The target is a MoaD/ThiS family protein from Algoriphagus, possibly just one domain of it. The site spans a strand, a stretch of helix and the neighboring loops, and the binder is a nanobody. All structures here are modeled, and the effects on binding are estimates from them, with no experimental test.

Target: MPHTIHIKAFGMVAETIGSDSLEMENPGSSEALKQQLFKQFPGLKSMKFSLALDKKMIQSDTDISQGKEIALLPPFSGG

Starting nanobody: QVQLQESGGGLVQAGGSLRLSCAASEHITNIEVAGWFRQAPGKEREFVAAITVEFSIRYYADSVKGRFTISRDNAKRTQYLQMSSLKPEDTAVYYCAASTENINVHRREDYGYWGQGTQVTVSS

Structure prediction before any mutation:
């Protein structure tokens, strides 16, 4: 079972994070993941971006415990 | 004054493994990012891997993904680089680095603390 989840970031999200790719321990839910990212990268708190779990868009707090990859997509769908 | 101290370098055959360690002086307060860079002869120092202290967010250069693993024991103030499936191209002096600020982990200029380096030589 994956204990790690991969994060891909695009556009202004990647610029704010300073990378287009990182790994973190999978916190189990998409809301927990967002809160950890907001604490680590405060600049994300003022941005709107969407999440895709294993290439499928998610709109609300979602169980990601079995997921392998989260994409952080800026609002212009640049990526 | 030595503030970061690397160890674990050496000579290893291709396909082999090494584990590098880097201990940080207790005088460096509030380390937030720990990183590893390397420099081969005639090349610039390049990013290898980094880990953030609070959430253990890990970053890897594309050339080492799947082969190298960064970790940190926060209680021991020690970061590690586990290197596996080593190639001759991995031959370099490896430097540990640290920042007390949240930074762009890929930019060597953003790290305020550096070790003296340890040689890793991978023979074919």
């Amino acid at each position: 079972m994956p204990h790690t989840i991969h994060i891909k970031a695009f556009g202004m999200v990647a610029e704010t994070i300073g990378s287009d790719s990182l790994e973190m321990e999978n916190p189990g839910s998409s809301e927990a993941l967002k809160q950890q990212l907001f604490k680590q990268f405060p600049g994300l708190k003022s941005m709107k971006f969407s999440l895709a779990l294993d290439k499928k868009m998610i709109q609300s707090d979602t169980d990601i415990s079995q997921g392998k990859e989260i994409a952080l997509l800026p609002p212009f769908s640049g990526g | 004054q030595v503030q970061l101290q690397e160890s674990g370098g050496g000579l290893v055959q291709a396909g082999g493994s090494l584990r590098l360690s880097c201990a940080a002086s207790e005088h460096i307060t509030n380390i937030e990012v720990a990183g590893w860079f390397r420099q081969a002869p005639g090349k610039e120092r390049e990013f290898v891997a980094a880990i953030t202290v609070e959430f253990s967010i890990r970053y890897y250069a594309d050339s080492v993904k799947g082969r190298f693993t960064i970790s940190r024991d926060n209680a021991k103030r020690t970061q590690y680089l586990q290197m596996s499936s080593l190639k001759p191209e991995d031959t370099a002096v490896y430097y540990c680095a640290a920042s007390t600020e949240n930074i762009n982990v890929h930019r060597r200029e953003d790290y305020g603390y550096w070790g003296q380096g340890t040689q890793v030589t991978v023979s074919s």

Numbering is sequential along each chain, not by an antibody scheme. At the start, the nanobody's CDR2 lies across the target's strand (S21 to M24), helix (Q36 to Q40) and loop residue F41, while CDR3 reaches the target's Q40, G18 and S19. Each step makes swaps in the nanobody and is compared with the template, meaning the best design so far.

For the first step, I57→R and R58→I in CDR2 plus N102→D in CDR3, the predicted effect on binding is strongly unfavorable. In the template, I57 sits against the target's L22, Q40 and F41, R58 pairs backbone to backbone with its E23, and N102 hydrogen-bonds to its Q40. The variant has no reliable pose, so it is only an inference that a charge at 57 suits that greasy patch poorly.

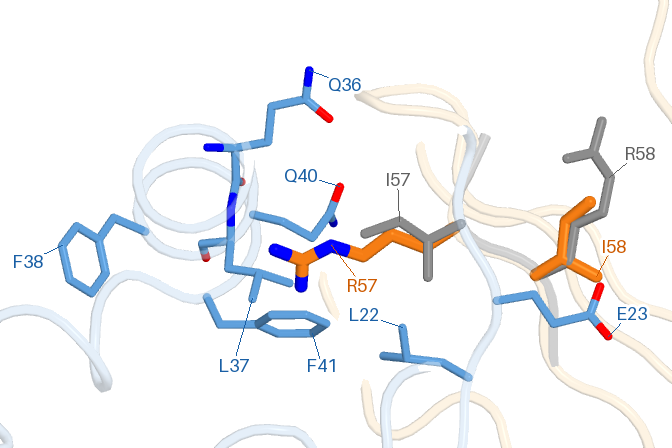
I57→R and R58→I laid onto the earlier pose near target L22, E23, Q40 and F41, with old side chains gray, new ones orange and target residues blue. Here and below, any dashes link polar atoms that lie close in one sampled model; only those that persist from model to model count as bonds in the text.

With F55→G in CDR2 and N104→L in CDR3, the nanobody is expected to bind worse. F55 rests on the target's Q36 and K39, whereas N104 only grazes its G18. Glycine leaves no side chain to cover the helix, which may matter, but the variant's placement is uncertain.

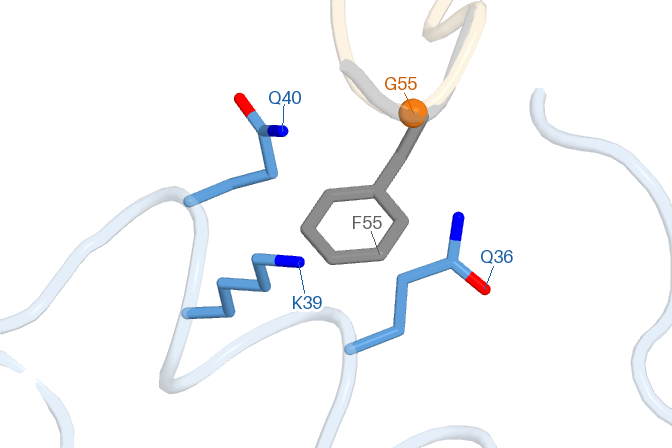
F55→G beside target Q36, K39 and Q40.

Predicted affinity for the I57→L, R58→N variant goes down sharply. Leucine keeps position 57 hydrophobic, and asparagine could in principle keep the backbone bond to the target's E23. With no dependable pose, the contacts cannot explain the drop.

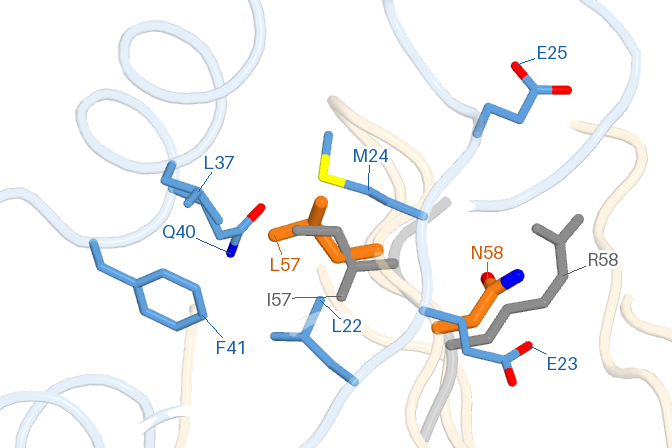
I57→L and R58→N near target L22, E23, M24 and F41.

In the presence of F55→W, I57→V and N104→G, modeled binding appears greatly diminished. These swaps put more bulk against the target's helix, less against its L22 and F41, and more flexibility in CDR3. The model settles on no clear arrangement, so none can be singled out.

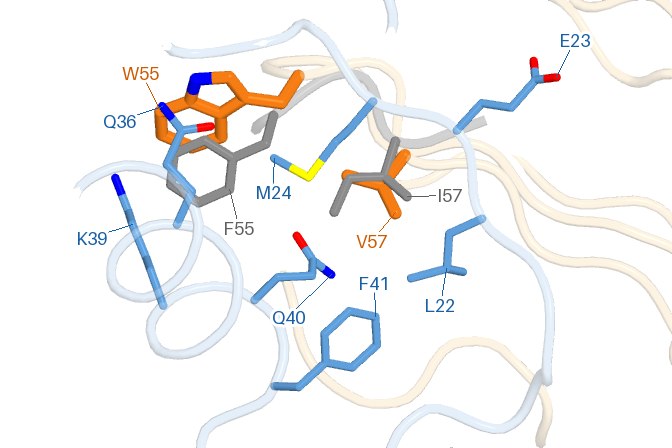
F55→W and I57→V near target L22, Q36, K39 and F41.

When it comes to F55→Y with R58→I, predicted binding gets much worse. One adds a hydroxyl to the ring lying on the target's Q36 and K39, and the other removes a positive charge near its E23. The new contacts cannot be read with confidence, and the starting design remains the template.

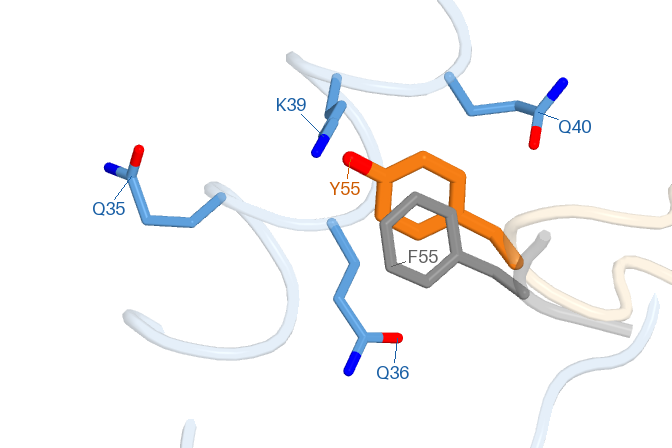
F55→Y laid onto the earlier pose beside target Q36, K39 and Q40.

For T52→N in CDR2 with N102→Q, the computed effect is unfavorable. Both original residues meet the target's Q40, T52 by packing and N102 by hydrogen bonds. Longer polar side chains might upset that geometry, though there is no trustworthy pose to check.

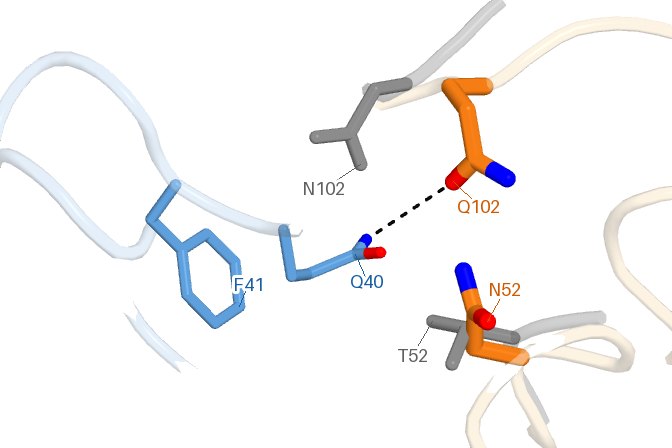
T52→N and N102→Q near target Q40 and F41.

With E32→K in CDR1, I57→F and N102→K, the nanobody is expected to bind better. F57 keeps isoleucine's contacts with the target's L22, Q40 and F41 and adds M24, Q36 and L37, so the ring seems to fill the space between strand and helix. K102 trades the hydrogen bonds to the target's Q40 for one to its K39 backbone, and position 32 makes no lasting contact either way. The ring is the most visible change, but the swaps share the credit, and all enter the template.

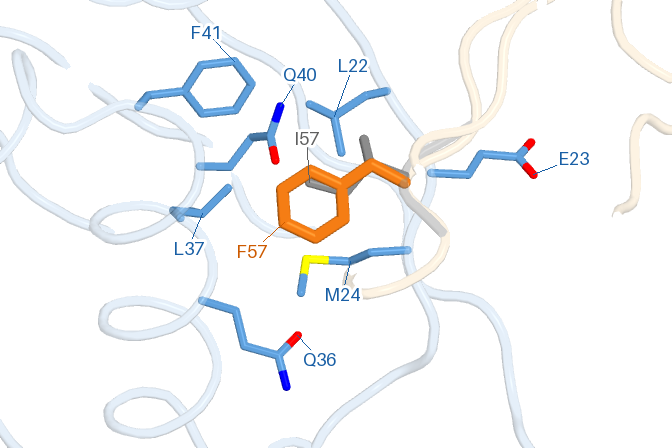
I57→F among target L22, M24, Q36, L37, Q40 and F41.

Predicted affinity for the variant with V33→E in CDR1 and F55→L goes up. L55 covers the target's Q36 and K39 as phenylalanine did, so this spot does not seem to need a ring. E33 just reaches the target's Q40, where valine had no stable contact. These small changes do not clearly explain the gain. Both swaps are kept.

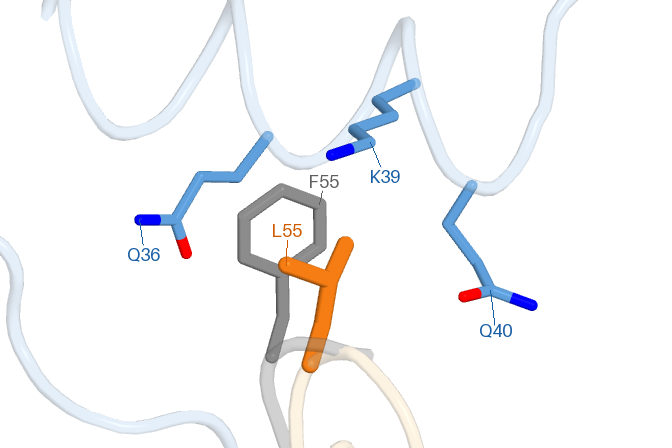
F55→L beside target Q36, K39 and Q40.

In the presence of E33→K, T52→L and Y59→M, modeled binding appears much diminished. K33 loses the light contact with the target's Q40. L52 packs against the target's Q40 and F41, more than threonine does in this template, and M59 in CDR2 keeps tyrosine's contacts with its S19 and L22. Extra packing is evidently no guarantee, and the cost may lie in losing polar partners for that glutamine.

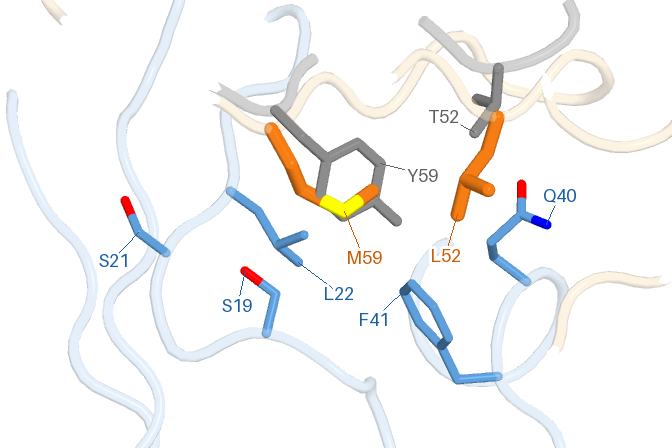
T52→L and Y59→M near target S19, L22, Q40 and F41.

Now, for F57→I with H106→Y in CDR3, predicted binding gets far worse. I57 holds the target's L22 and Q40 but lets go of M24, Q36, L37 and F41. Y106 still lies on the target's S19 and even gains a hydrogen bond to it, so the lost ring is the likelier cause.

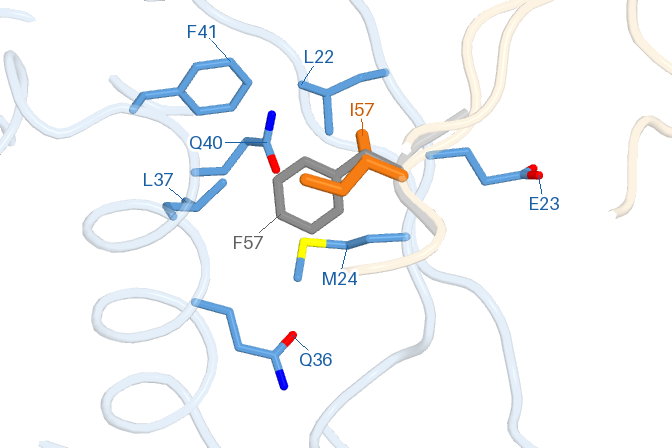
F57→I among target L22, M24, Q36, L37, Q40 and F41.

For S56→A and Y59→F, both in CDR2, the predicted effect is favorable. Position 56 only brushes the target's E23 and M24, before and after. F59 keeps the target's S19 and L22 and picks up F41, which F57 gives up. The nanobody's E33 and T52 also gain hydrogen bonds to the target's Q40. Dropping the hydroxyl may let ring 59 settle into nonpolar surroundings, though the alanine could contribute too. This becomes the template.

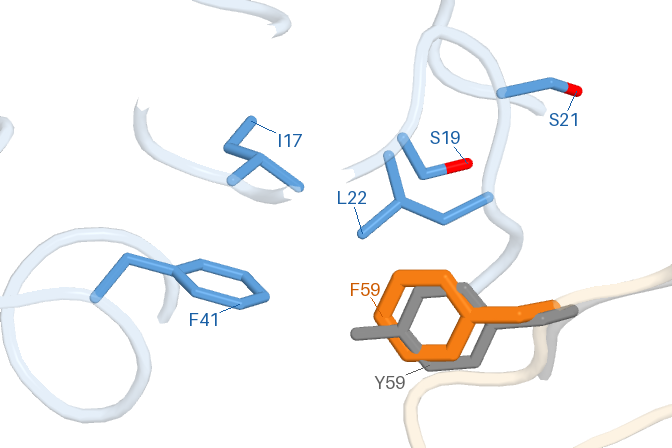
Y59→F near target I17, S19, L22 and F41.

With E54→Q in CDR2, F57→L and R58→I, the nanobody is expected to bind far worse. Neutral Q54 loses the salt bridge to the target's K39. L57 touches the target's F41 but no longer its Q36 or L37, and T52 loses its hydrogen bond to the target's Q40. I58 keeps the backbone bond to the target's E23, so the likely damage is a weaker hold on the helix.

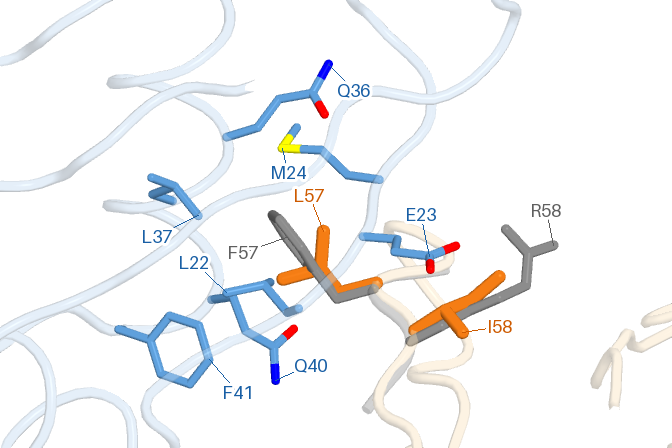
F57→L and R58→I near target L22, E23, Q36 and L37.

Predicted affinity for the F57→N, R58→Y variant goes down steeply. Small, polar N57 retains only the target's L22, and E33 and T52 both lose their hydrogen bonds to its Q40. Y58 keeps the backbone pairing and adds packing on the target's E23 and M24, which apparently cannot make up for the vacated hydrophobic space.

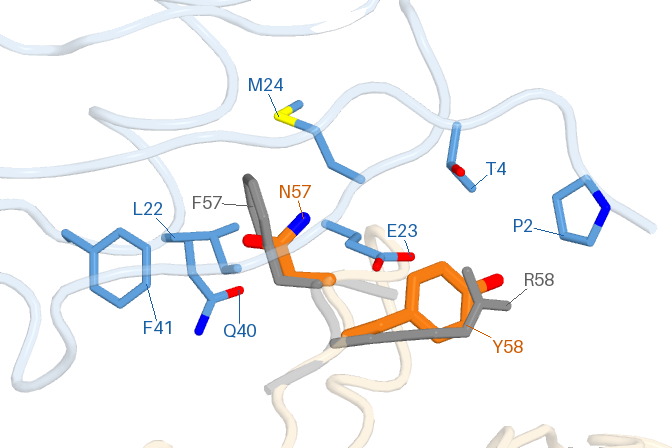
F57→N and R58→Y near target L22, E23, M24 and Q40.

In the presence of F59→Y and N104→Q, modeled binding appears diminished. Position 104 only skims the target's G18 either way. With the hydroxyl back, the target's F41 passes from ring 59 to F57, E33 and T52 lose their bonds to its Q40, and H106 stops packing on its S19. This largely reverses the changes seen with Y59→F, which supports phenylalanine here without isolating it.

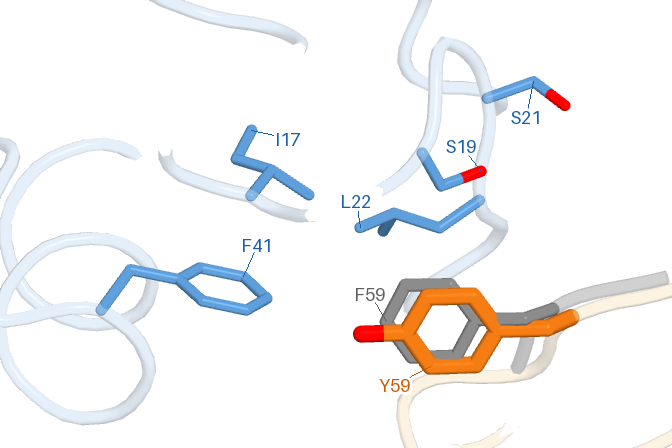
F59→Y near target I17, S19, L22 and F41.

When it comes to E33→V, K102→N and H106→F, predicted binding gets much worse. V33 cannot hydrogen-bond to the target's Q40, and N102 loses the bond to its K39 backbone. F106 still rests on the target's S19 but lacks the ring nitrogens with which histidine, in this template, bonds to G18 and S19. The combined loss of hydrogen bonds is a reasonable explanation.

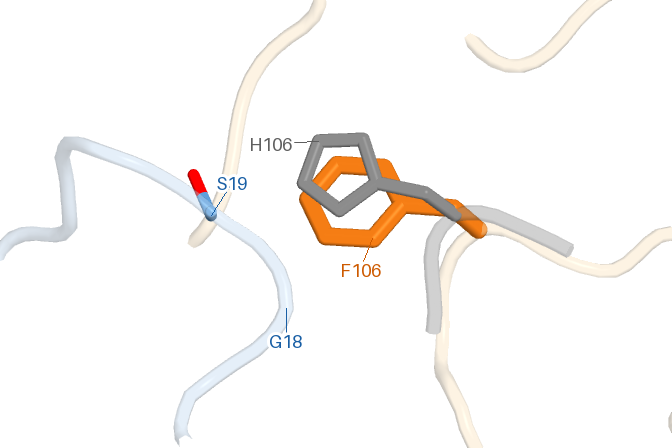
H106→F beside target G18 and S19.

For L55→S with F59→V, the computed effect is unfavorable. S55 exchanges packing on the target's Q36 and K39 for a hydrogen bond to Q36. V59 makes only glancing contact with the target's S19, S21 and L22 and loses F41. F57 picks up the target's I7 and F41, while the nanobody's framework K65 comes close to the like-charged target K8. Both smaller side chains probably give up useful packing.

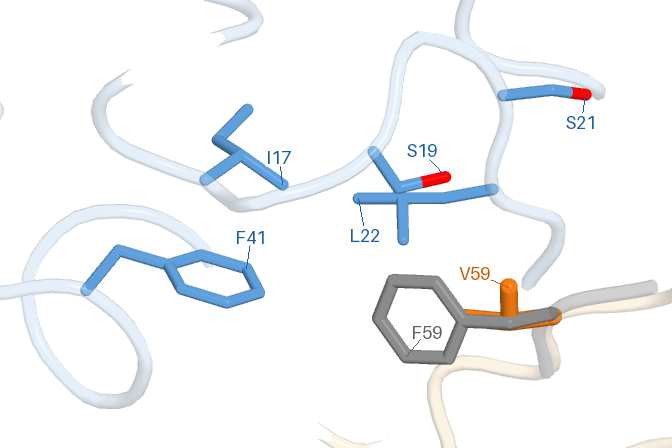
F59→V near target I17, S19, S21, L22 and F41.

The best design overall is the template from step eleven, carrying E32→K, V33→E, F55→L, S56→A, I57→F, Y59→F and N102→K. It is predicted to bind far better than the start, and its interface is modeled with confidence.

Final nanobody: QVQLQESGGGLVQAGGSLRLSCAASEHITNIKEAGWFRQAPGKEREFVAAITVELAFRFYADSVKGRFTISRDNAKRTQYLQMSSLKPEDTAVYYCAASTEKINVHRREDYGYWGQGTQVTVSS

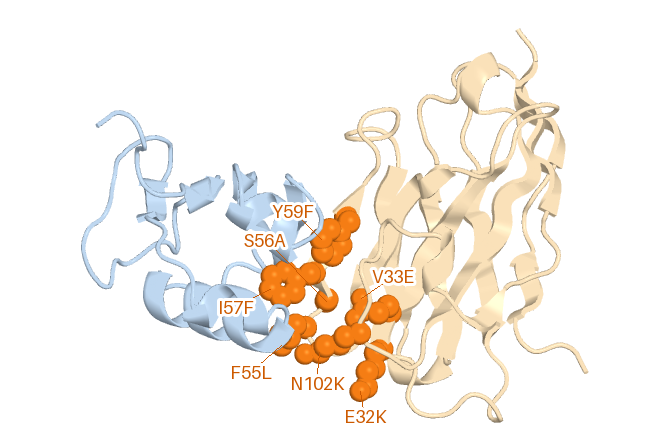
The whole final complex, with the target pale blue, the nanobody pale orange and side chains that differ from the start as orange spheres.

For this target, the predictions favor a hydrophobic center on CDR2: phenylalanine at 57 between the target's strand (L22, M24) and helix (Q36, L37, Q40), phenylalanine at 59 against its S19, L22 and F41, and leucine at 55 over its Q36 and K39. Around that they favor polar partners, with E54 and K102 for the target's K39, E33 and T52 for its Q40, H106 for its G18 and S19, and K65 for its S21. R58 is worth keeping too. Its bond to the target's E23 needs only backbone, but every variant replacing it fares much worse, always alongside other swaps.

The predictions argue against smaller or polar side chains at 57, a hydroxyl or a smaller side chain at 59, shrinking 55 to glycine or serine, and stripping the charges and hydrogen bonds from the rim. Since every step combines swaps, these preferences are inferences from the overall pattern.